# Side-chain substitutions in a nanobody against an MmcQ-like protein

The site on this MmcQ-like protein from Actinomycetota mixes acidic side chains with aliphatic and aromatic ones across helices, strands and loops. A binder must cover the nonpolar surface without stranding polar groups away from water. All structures and binding effects described here come from computation, and none has been measured.

Target sequence: MDADALIDYCLAKPGAYLDYPFGVDVAVVKVKAPTQSSGRIFAQVALIGGVPSATLSCDPATAVTYRQLYPGVVVRGYHCPPVQQPYFNTLPLAGDVPDDDIIELADIAYDVVVAKLPKYRQRELAEATGGTASTRP

Starting nanobody: EVQLVESGGGLVQPGGSLRLSCAASGRTDSISLMGWFRQAPGQEREFVALIRWKVGITDYSDSAKGRFTISRDNAKNTVYLQMNSLKPEDTGVYFCAARERKSVRFDYWGQGTQVTVSS

Co-folded model of the target and the binder:
């Protein structure tokens, strides 16, 4: 899956926006409610060893499942402190992981991060997407 | 190849405004993102604003949001950064940058234009 295709897929999610908080070489997709001043990271895309790669937020159980399904290919989070690494997967975008799995992991990443927001901000995100003829729910 | 040329920098008092321009030339059909980064002395380059080239959707850093507006002129292949309510913290060299489709990094950079905000 192309890196720009994954970034565009993530950016189509409600409240998603692009940022570069770690410098010019790491594209970061964040999510925020309309009233927030800043958002939370759910996806990162960068070159790792010259290979386009994604780091995606995940629940630990699903993260372990995917690492076991793709051993040596899907790994613990690259840019994360050791205590945070079990909550992230890093994977190449070079075809080793099927696009359907990458999309599922991106959806999980968004949902896990949105679920950590206060309930009123989760409602603001739902209302923002429902305020137009949205293609989602 | 894409070439980027910035203009519009200068000296301005706090609370003032400036408008930066970035003219793109060459193979501009391949551009997916275009925008602005800035660098103060002794600092790393910091994201300011970008525009998603085909769809025109804009994204801003937290420090730029509400004060800066990125826009484009399709006919001139030019991107603008309108900077209002300028603060001394906005001082630095402002770089125009462009990313091609299927790229992961910004491959094209202008030479930069100096913005100085001081009384």
């Amino acid at each position: 899956m192309d890196a720009d295709a994954l970034i565009d897929y993530c950016l189509a999610k409600p409240g998603a926006y692009l940022d570069y908080p770690f410098g010019v070489d790491v594209a970061v997709v964040k999510v925020k409610a309309p009233t927030q001043s800043s958002g939370r990271i759910f996806a990162q895309v960068a070159l790792i060893g010259g290979v386009p790669s994604a780091t995606l937020s995940c629940d630990p159980a699903t993260a372990v499942t995917y690492r076991q399904l793709y051993p040596g290919v899907v790994v613990r989070g690259y840019h994360c402190p050791p205590v945070q690494q079990p909550y992230f997967n890093t994977l190449p975008l070079a075809g080793d992981v099927p696009d359907d799995d990458i999309i599922e992991l991106a959806d999980i990443a968004y949902d896990v991060v949105v679920a950590k927001l206060p309930k009123y901000r989760q409602r603001e995100l739902a209302e923002a997407t429902g305020g137009t003829a949205s293609t989602r729910p | 190849e894409v070439q980027l040329v910035e203009s519009g920098g200068g000296l301005v008092q706090p609370g003032g405004s400036l408008r930066l321009s970035c003219a793109a030339s060459g193979r501009t059909d391949s551009i997916s993102l275009m925008g602005w980064f800035r660098q103060a002395p002794g600092q790393e380059r910091e994201f300011v604003a970008l525009i998603r080239w085909k769809v025109g959707i804009t994204d801003y850093s937290d420090s730029a949001k509400g004060r800066f507006t990125i826009s484009r002129d399709n006919a001139k292949n030019t991107v603008y950064l309108q900077m209002n309510s300028l603060k001394p913290e906005d001082t630095g060299v402002y770089f125009c940058a462009a990313r091609e489709r299927k790229s992961v990094r910004f491959d094209y950079w202008g030479q930069g234009t100096q913005v100085t905000v001081s009384s």

Numbering runs sequentially along each chain, without an antibody scheme. Each trial makes one substitution in the current lead, initially the starting nanobody, and is compared with that lead.

## 1. L to F at position 50

The binder's L50, in CDR2, rests against target L18 and Y20. Phenylalanine is predicted to destabilize the complex greatly and is not kept. No reliable pose emerges, perhaps because a rigid ring fits poorly between these side chains.

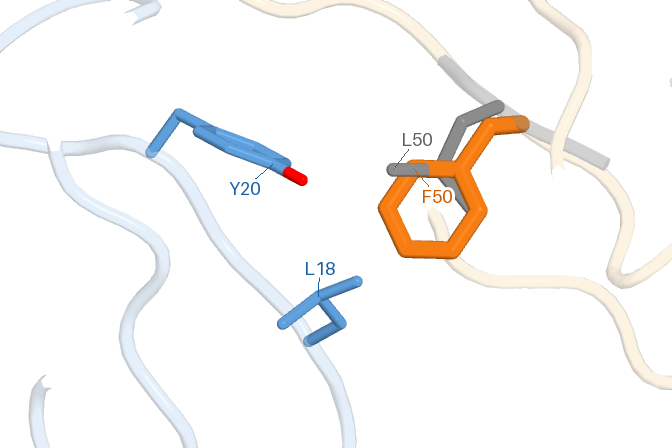
L to F at position 50 beside target L18 and Y20, with the old side chain gray, the new one orange and target residues blue. Here and below, any dashes link polar atoms that lie close in one sampled model; the text counts only contacts that most of the models share.

## 2. L to P at position 50

Proline replaces the same leucine against target L18 and Y20. Predicted affinity is far lower, and L50 stays. The binding mode is again uncertain. Proline has less reach and constrains the backbone, so both results suggest a need for leucine's particular shape.

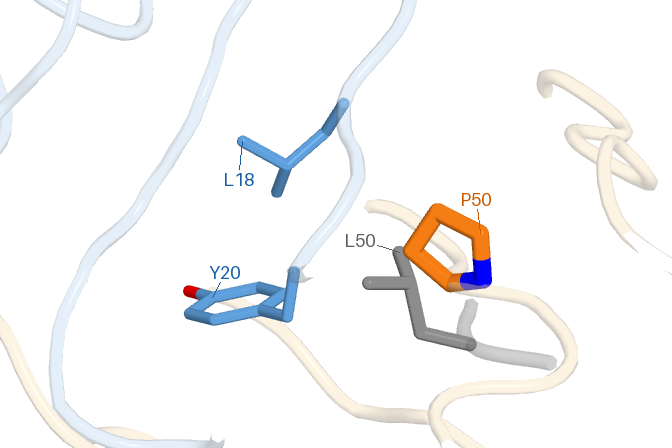
L to P at position 50, with target L18 and Y20.

## 3. R to N at position 105

In CDR3, R105 lies against target L47. Asparagine is predicted to boost binding, and this variant becomes the current lead. N105 only grazes target V24, D25 and L47, so new contacts do not explain the gain. Removing a long, charged side chain from beside a leucine may help.

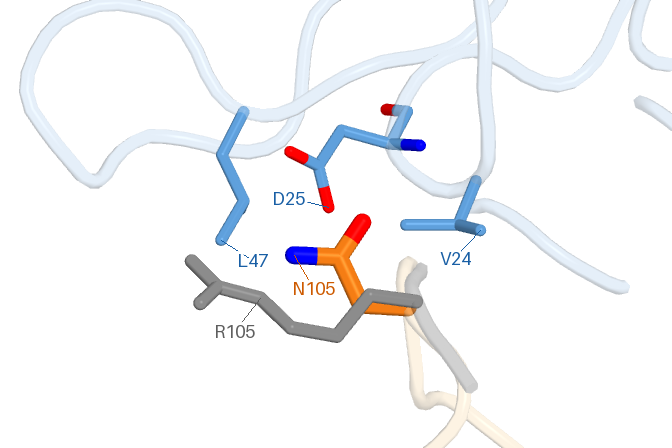
R to N at position 105, with target V24, D25 and L47.

## 4. L to S at position 33

L33 of CDR1 makes nonpolar contact with target L18. Serine is predicted to diminish binding sharply, so the lead is unchanged. S33 has no persistent contact, binder L50 leaves target Y20, and binder K102 loses its backbone hydrogen bond to target D4. Binder R52 and R99 gain salt bridges to target D8 and D4, respectively, but these apparently cannot make up for the losses.

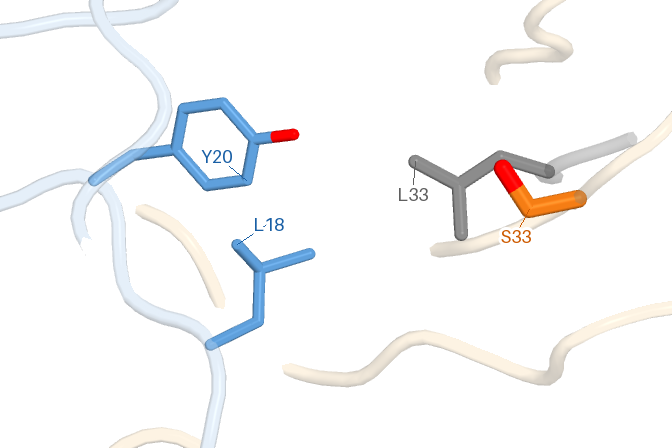
L to S at position 33, with target L18 and Y20.

## 5. F to Y at position 106

The ring of F106, in CDR3, sits against target Y20. With tyrosine, predicted affinity falls steeply, and phenylalanine is retained. The variant cannot be placed with confidence. Its added hydroxyl may lack room or a hydrogen-bonding partner.

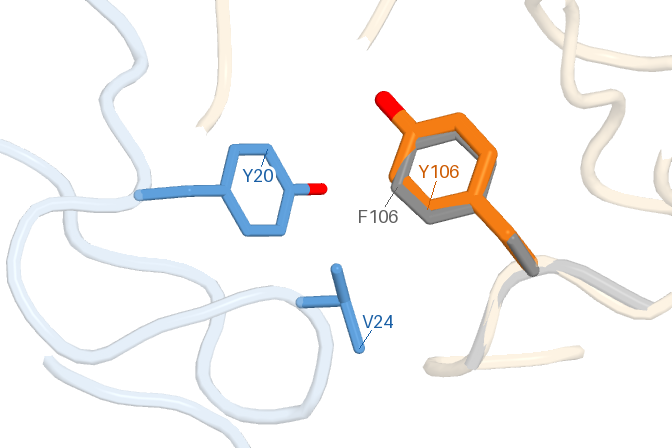
F to Y at position 106, laid onto the earlier design's pose, with target Y20 and V24.

## 6. V to T at position 104

V104 of CDR3 nestles among target V45, A46, L47 and P52. Threonine is predicted to destabilize the complex severely and is dropped. No dependable pose is found. Because the two residues are similar in shape, the likely cost is a hydroxyl in nonpolar surroundings.

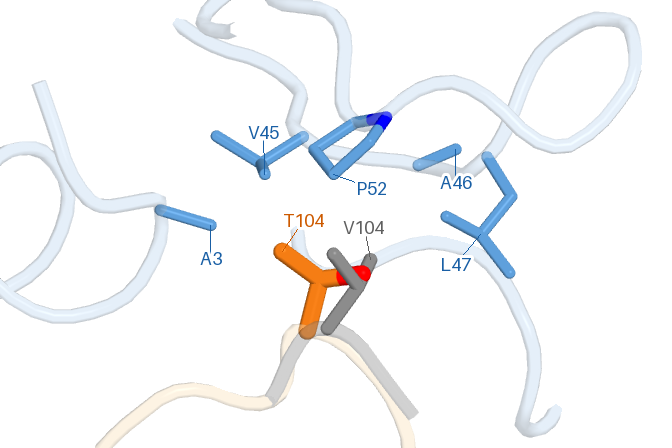
V to T at position 104, laid onto the earlier design's pose, with target A3, V45, A46, L47 and P52.

## 7. D to T at position 59

D59, in CDR2, touches target L18 and hydrogen-bonds to its backbone. The substitution gives a much lower predicted affinity, and aspartate remains. The pose is unresolved, but the shorter, branched threonine may be unable to reproduce the backbone bond.

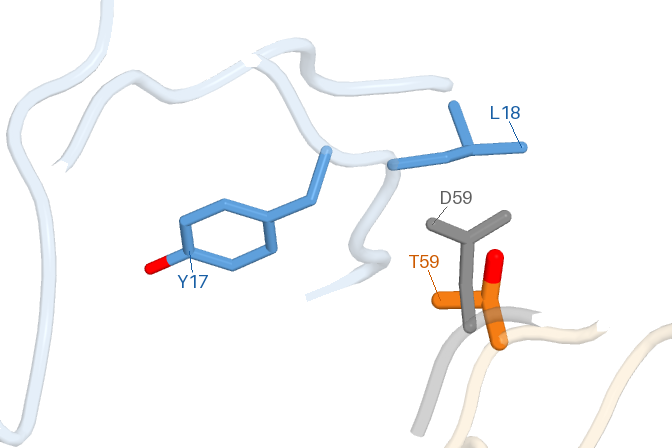
D to T at position 59, with target Y17 and L18.

## 8. N to K at position 105

The lead's N105 skims target V24, D25 and L47. Lysine is predicted to diminish binding, so asparagine stays. K105 leans on L47 as arginine did, and neither forms a salt bridge with D25. A long cation without a partner plausibly suits this spot less well than a compact, neutral amide.

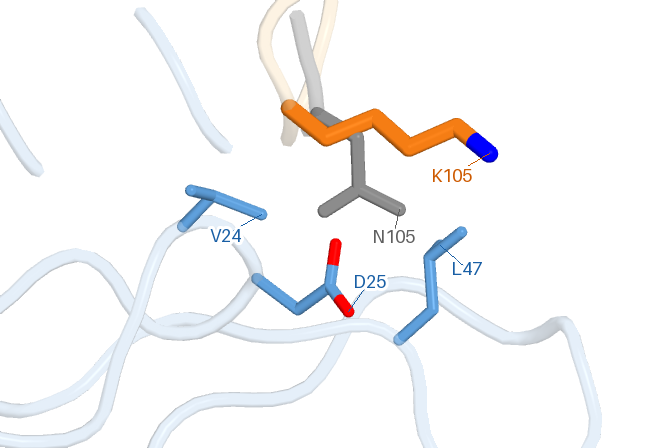
N to K at position 105, with target V24, D25 and L47.

## 9. R to K at position 99

R99 of CDR3 has only marginal contact with target D4, I7 and Y20. Lysine is predicted to stabilize the complex and is carried forward. K99 forms a salt bridge with D4, although binder K102 no longer rests on target D2. The smaller charged group may be easier to position near the carboxylate.

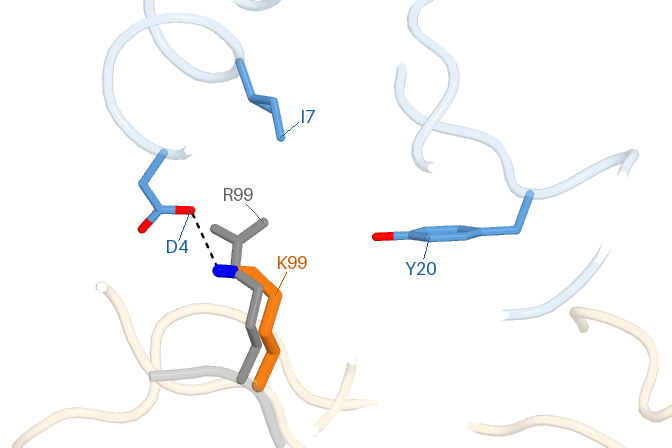
R to K at position 99, with target D4, I7 and Y20.

## 10. S to Y at position 32

S32, in CDR1, just brushes target D4. Predicted affinity is higher with tyrosine, which joins N105 and K99 in the current lead. Y32 lies against target D4 and D8, hydrogen-bonding to the backbone of D4 and to D8. Elsewhere, binder K99 gains a hydrogen bond to target Y20, binder K102 returns to target D2, and binder K65 loses a like-charge approach to target K32. Tyrosine probably helps by spanning a turn of the helix, though the indirect changes may contribute.

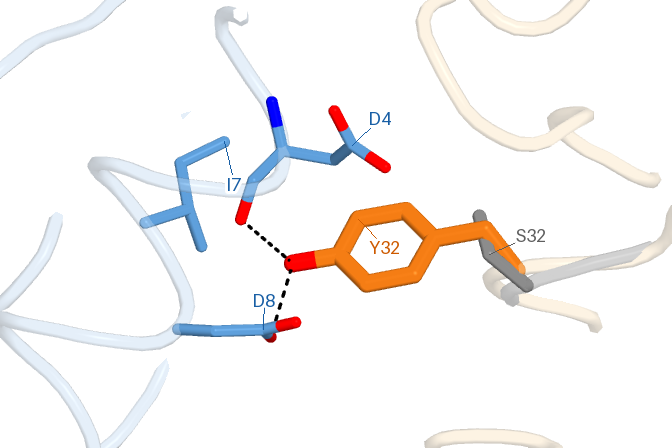
S to Y at position 32, with target D4, I7 and D8.

## 11. Y to R at position 32

Y32 covers and hydrogen-bonds to target D4 and D8. Arginine is predicted to diminish binding and is not adopted. R32 touches D4 and forms salt bridges with both aspartates, but the bond to the D4 backbone disappears, as does that between binder K99 and target Y20. Charge pairing seems to be worth less here than tyrosine's fit.

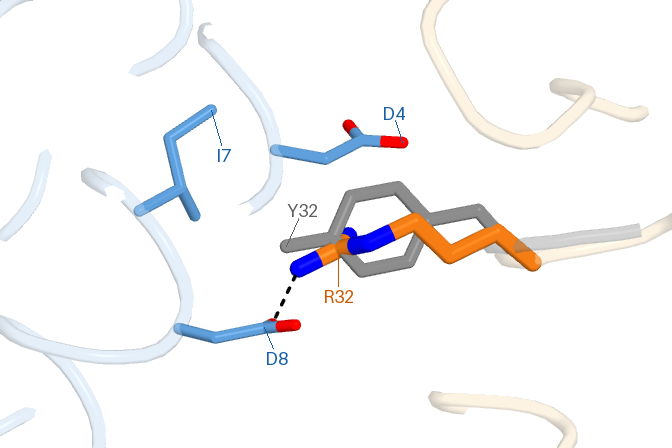
Y to R at position 32, with target D4, I7 and D8.

## 12. Y to V at position 32

Valine takes the place of the tyrosine spanning target D4 and D8. Predicted affinity is lower, and the lead keeps Y32. V32 makes no lasting contact, and binder K99 again loses its bond to target Y20. Like serine, valine is probably too short to engage the helix.

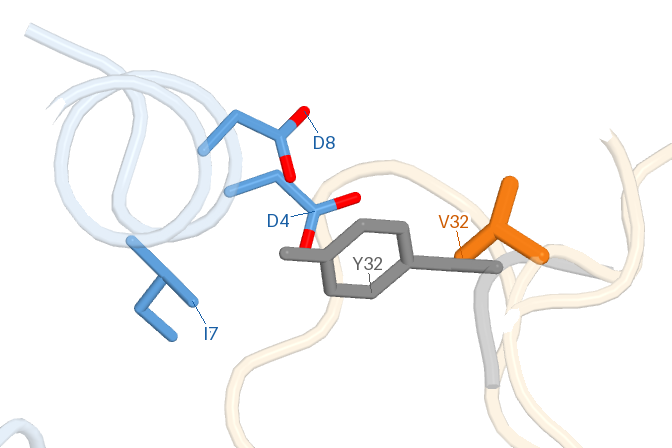
Y to V at position 32, with target D4, I7 and D8.

## 13. I to L at position 57

I57 of CDR2 has no regular contact with the target. Leucine leaves predicted affinity essentially unchanged, and isoleucine is retained. L57 also stays clear of the target, which likely explains why the change in branching matters little.

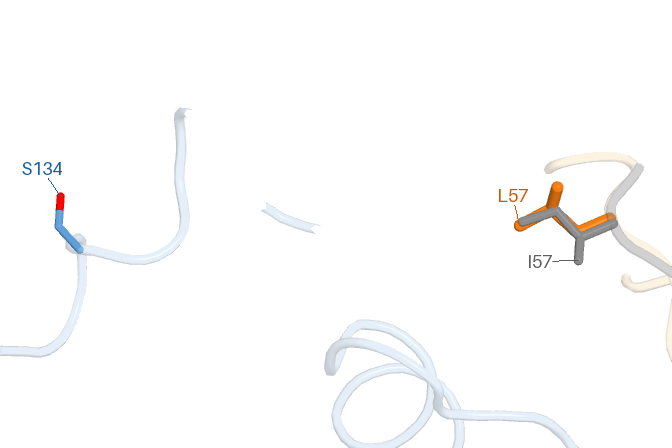
I to L at position 57, with target S134.

## 14. D to I at position 59

Isoleucine replaces the aspartate that contacts target L18 and bonds to its backbone. The substitution is predicted to destabilize the complex greatly, so D59 stays. I59 still touches L18 but cannot make the side-chain hydrogen bond, and the pose shifts. Binder L50 leaves L18, and binder Y32 loses its bond to the target D4 backbone. This happens despite a new salt bridge from binder R52 to target D8 and relief of a like-charge approach between binder D62 and target D19. Together with the threonine result, it suggests that aspartate's backbone bond helps align the interface.

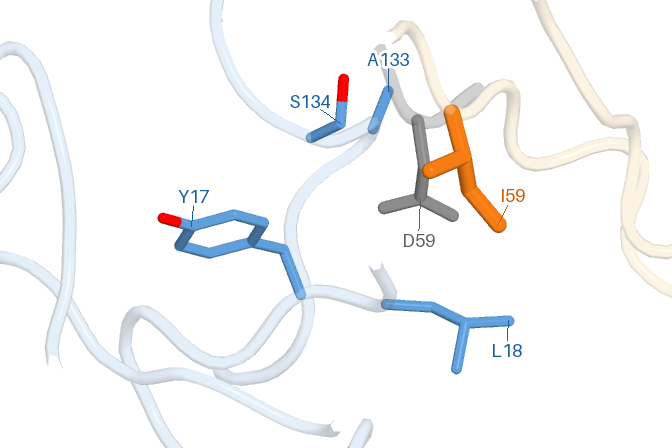
D to I at position 59, with target Y17, L18, A133 and S134.

## 15. R to Y at position 52

R52, in CDR2, lies along target L11. Tyrosine is predicted to diminish binding drastically and is discarded. With no credible pose, the cause is uncertain. A stiff ring may not fit where arginine's flexible chain does.

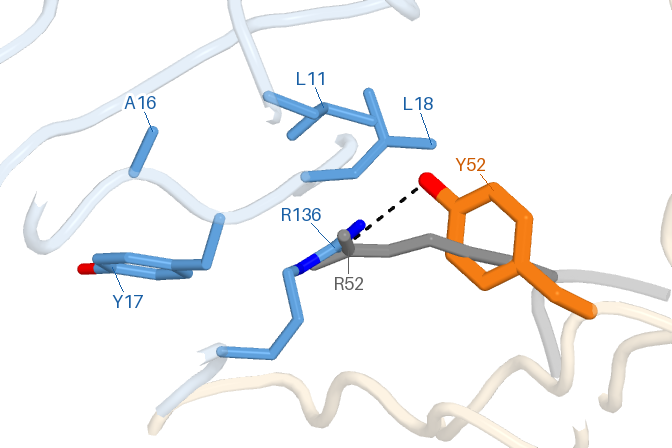
R to Y at position 52, with target L11, A16, Y17, L18 and R136.

## 16. K to R at position 102

K102 of CDR3 rests on target D2 and makes a backbone hydrogen bond to target D4. Arginine lowers predicted affinity, so lysine is kept. R102 preserves the backbone bond but loses the D2 contact, and binder K99 loses its bond to target Y20. The bulkier guanidinium may disturb the loop's local fit.

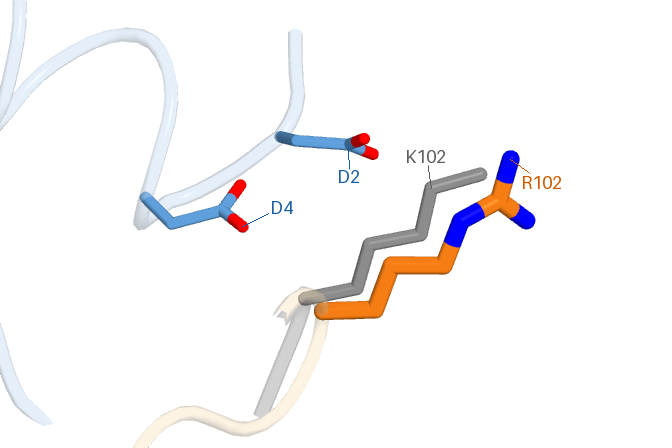
K to R at position 102, with target D2 and D4.

## The resulting design

The best design is the lead from trial 10, carrying S to Y at position 32, R to K at position 99 and R to N at position 105. Its predicted affinity is far higher than the starting nanobody's, and its interface is modelled with confidence.

Final nanobody: EVQLVESGGGLVQPGGSLRLSCAASGRTDSIYLMGWFRQAPGQEREFVALIRWKVGITDYSDSAKGRFTISRDNAKNTVYLQMNSLKPEDTGVYFCAAKERKSVNFDYWGQGTQVTVSS

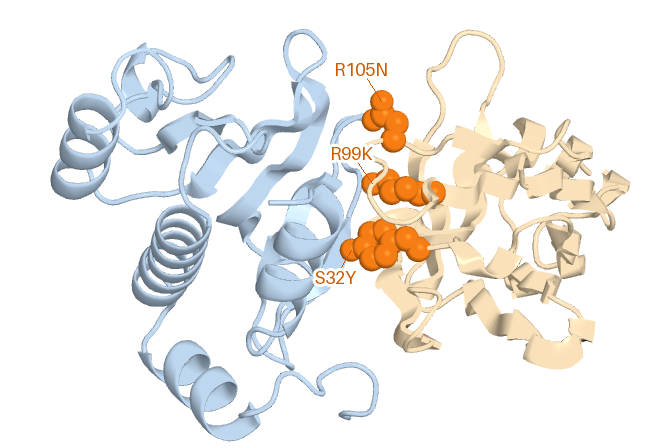
The final complex, with the target pale blue, the binder pale orange and side chains that differ from the start as orange spheres.

## What the target wants from a binder

The predictions favor closely fitted nonpolar side chains around target L18 and Y20, supplied by binder L33, L50 and F106. They also favor binder V104 against target A46, L47 and P52, and binder R52 along target L11. Framework residues F37, F47 and W109 extend the cover over target Y20 and V24, though their contribution is untested.

The preferred polar contacts are precisely placed. Binder D59 bonds to the target L18 backbone, and binder Y32 engages target D4 and D8. Lysine is favored over arginine at binder positions 99 and 102, where the final model shows K99 bonding to target Y20 and K102 meeting target D2 and D4. Position 105 does best with the small, neutral asparagine.

The predictions argue against hydroxyl-bearing replacements at 33, 104 and 106, rings at 50 and 52, long cations at 105, and giving up the aspartate at 59. Despite the acidic surface, they do not favor extra salt bridges that come at the expense of packing or backbone hydrogen bonds.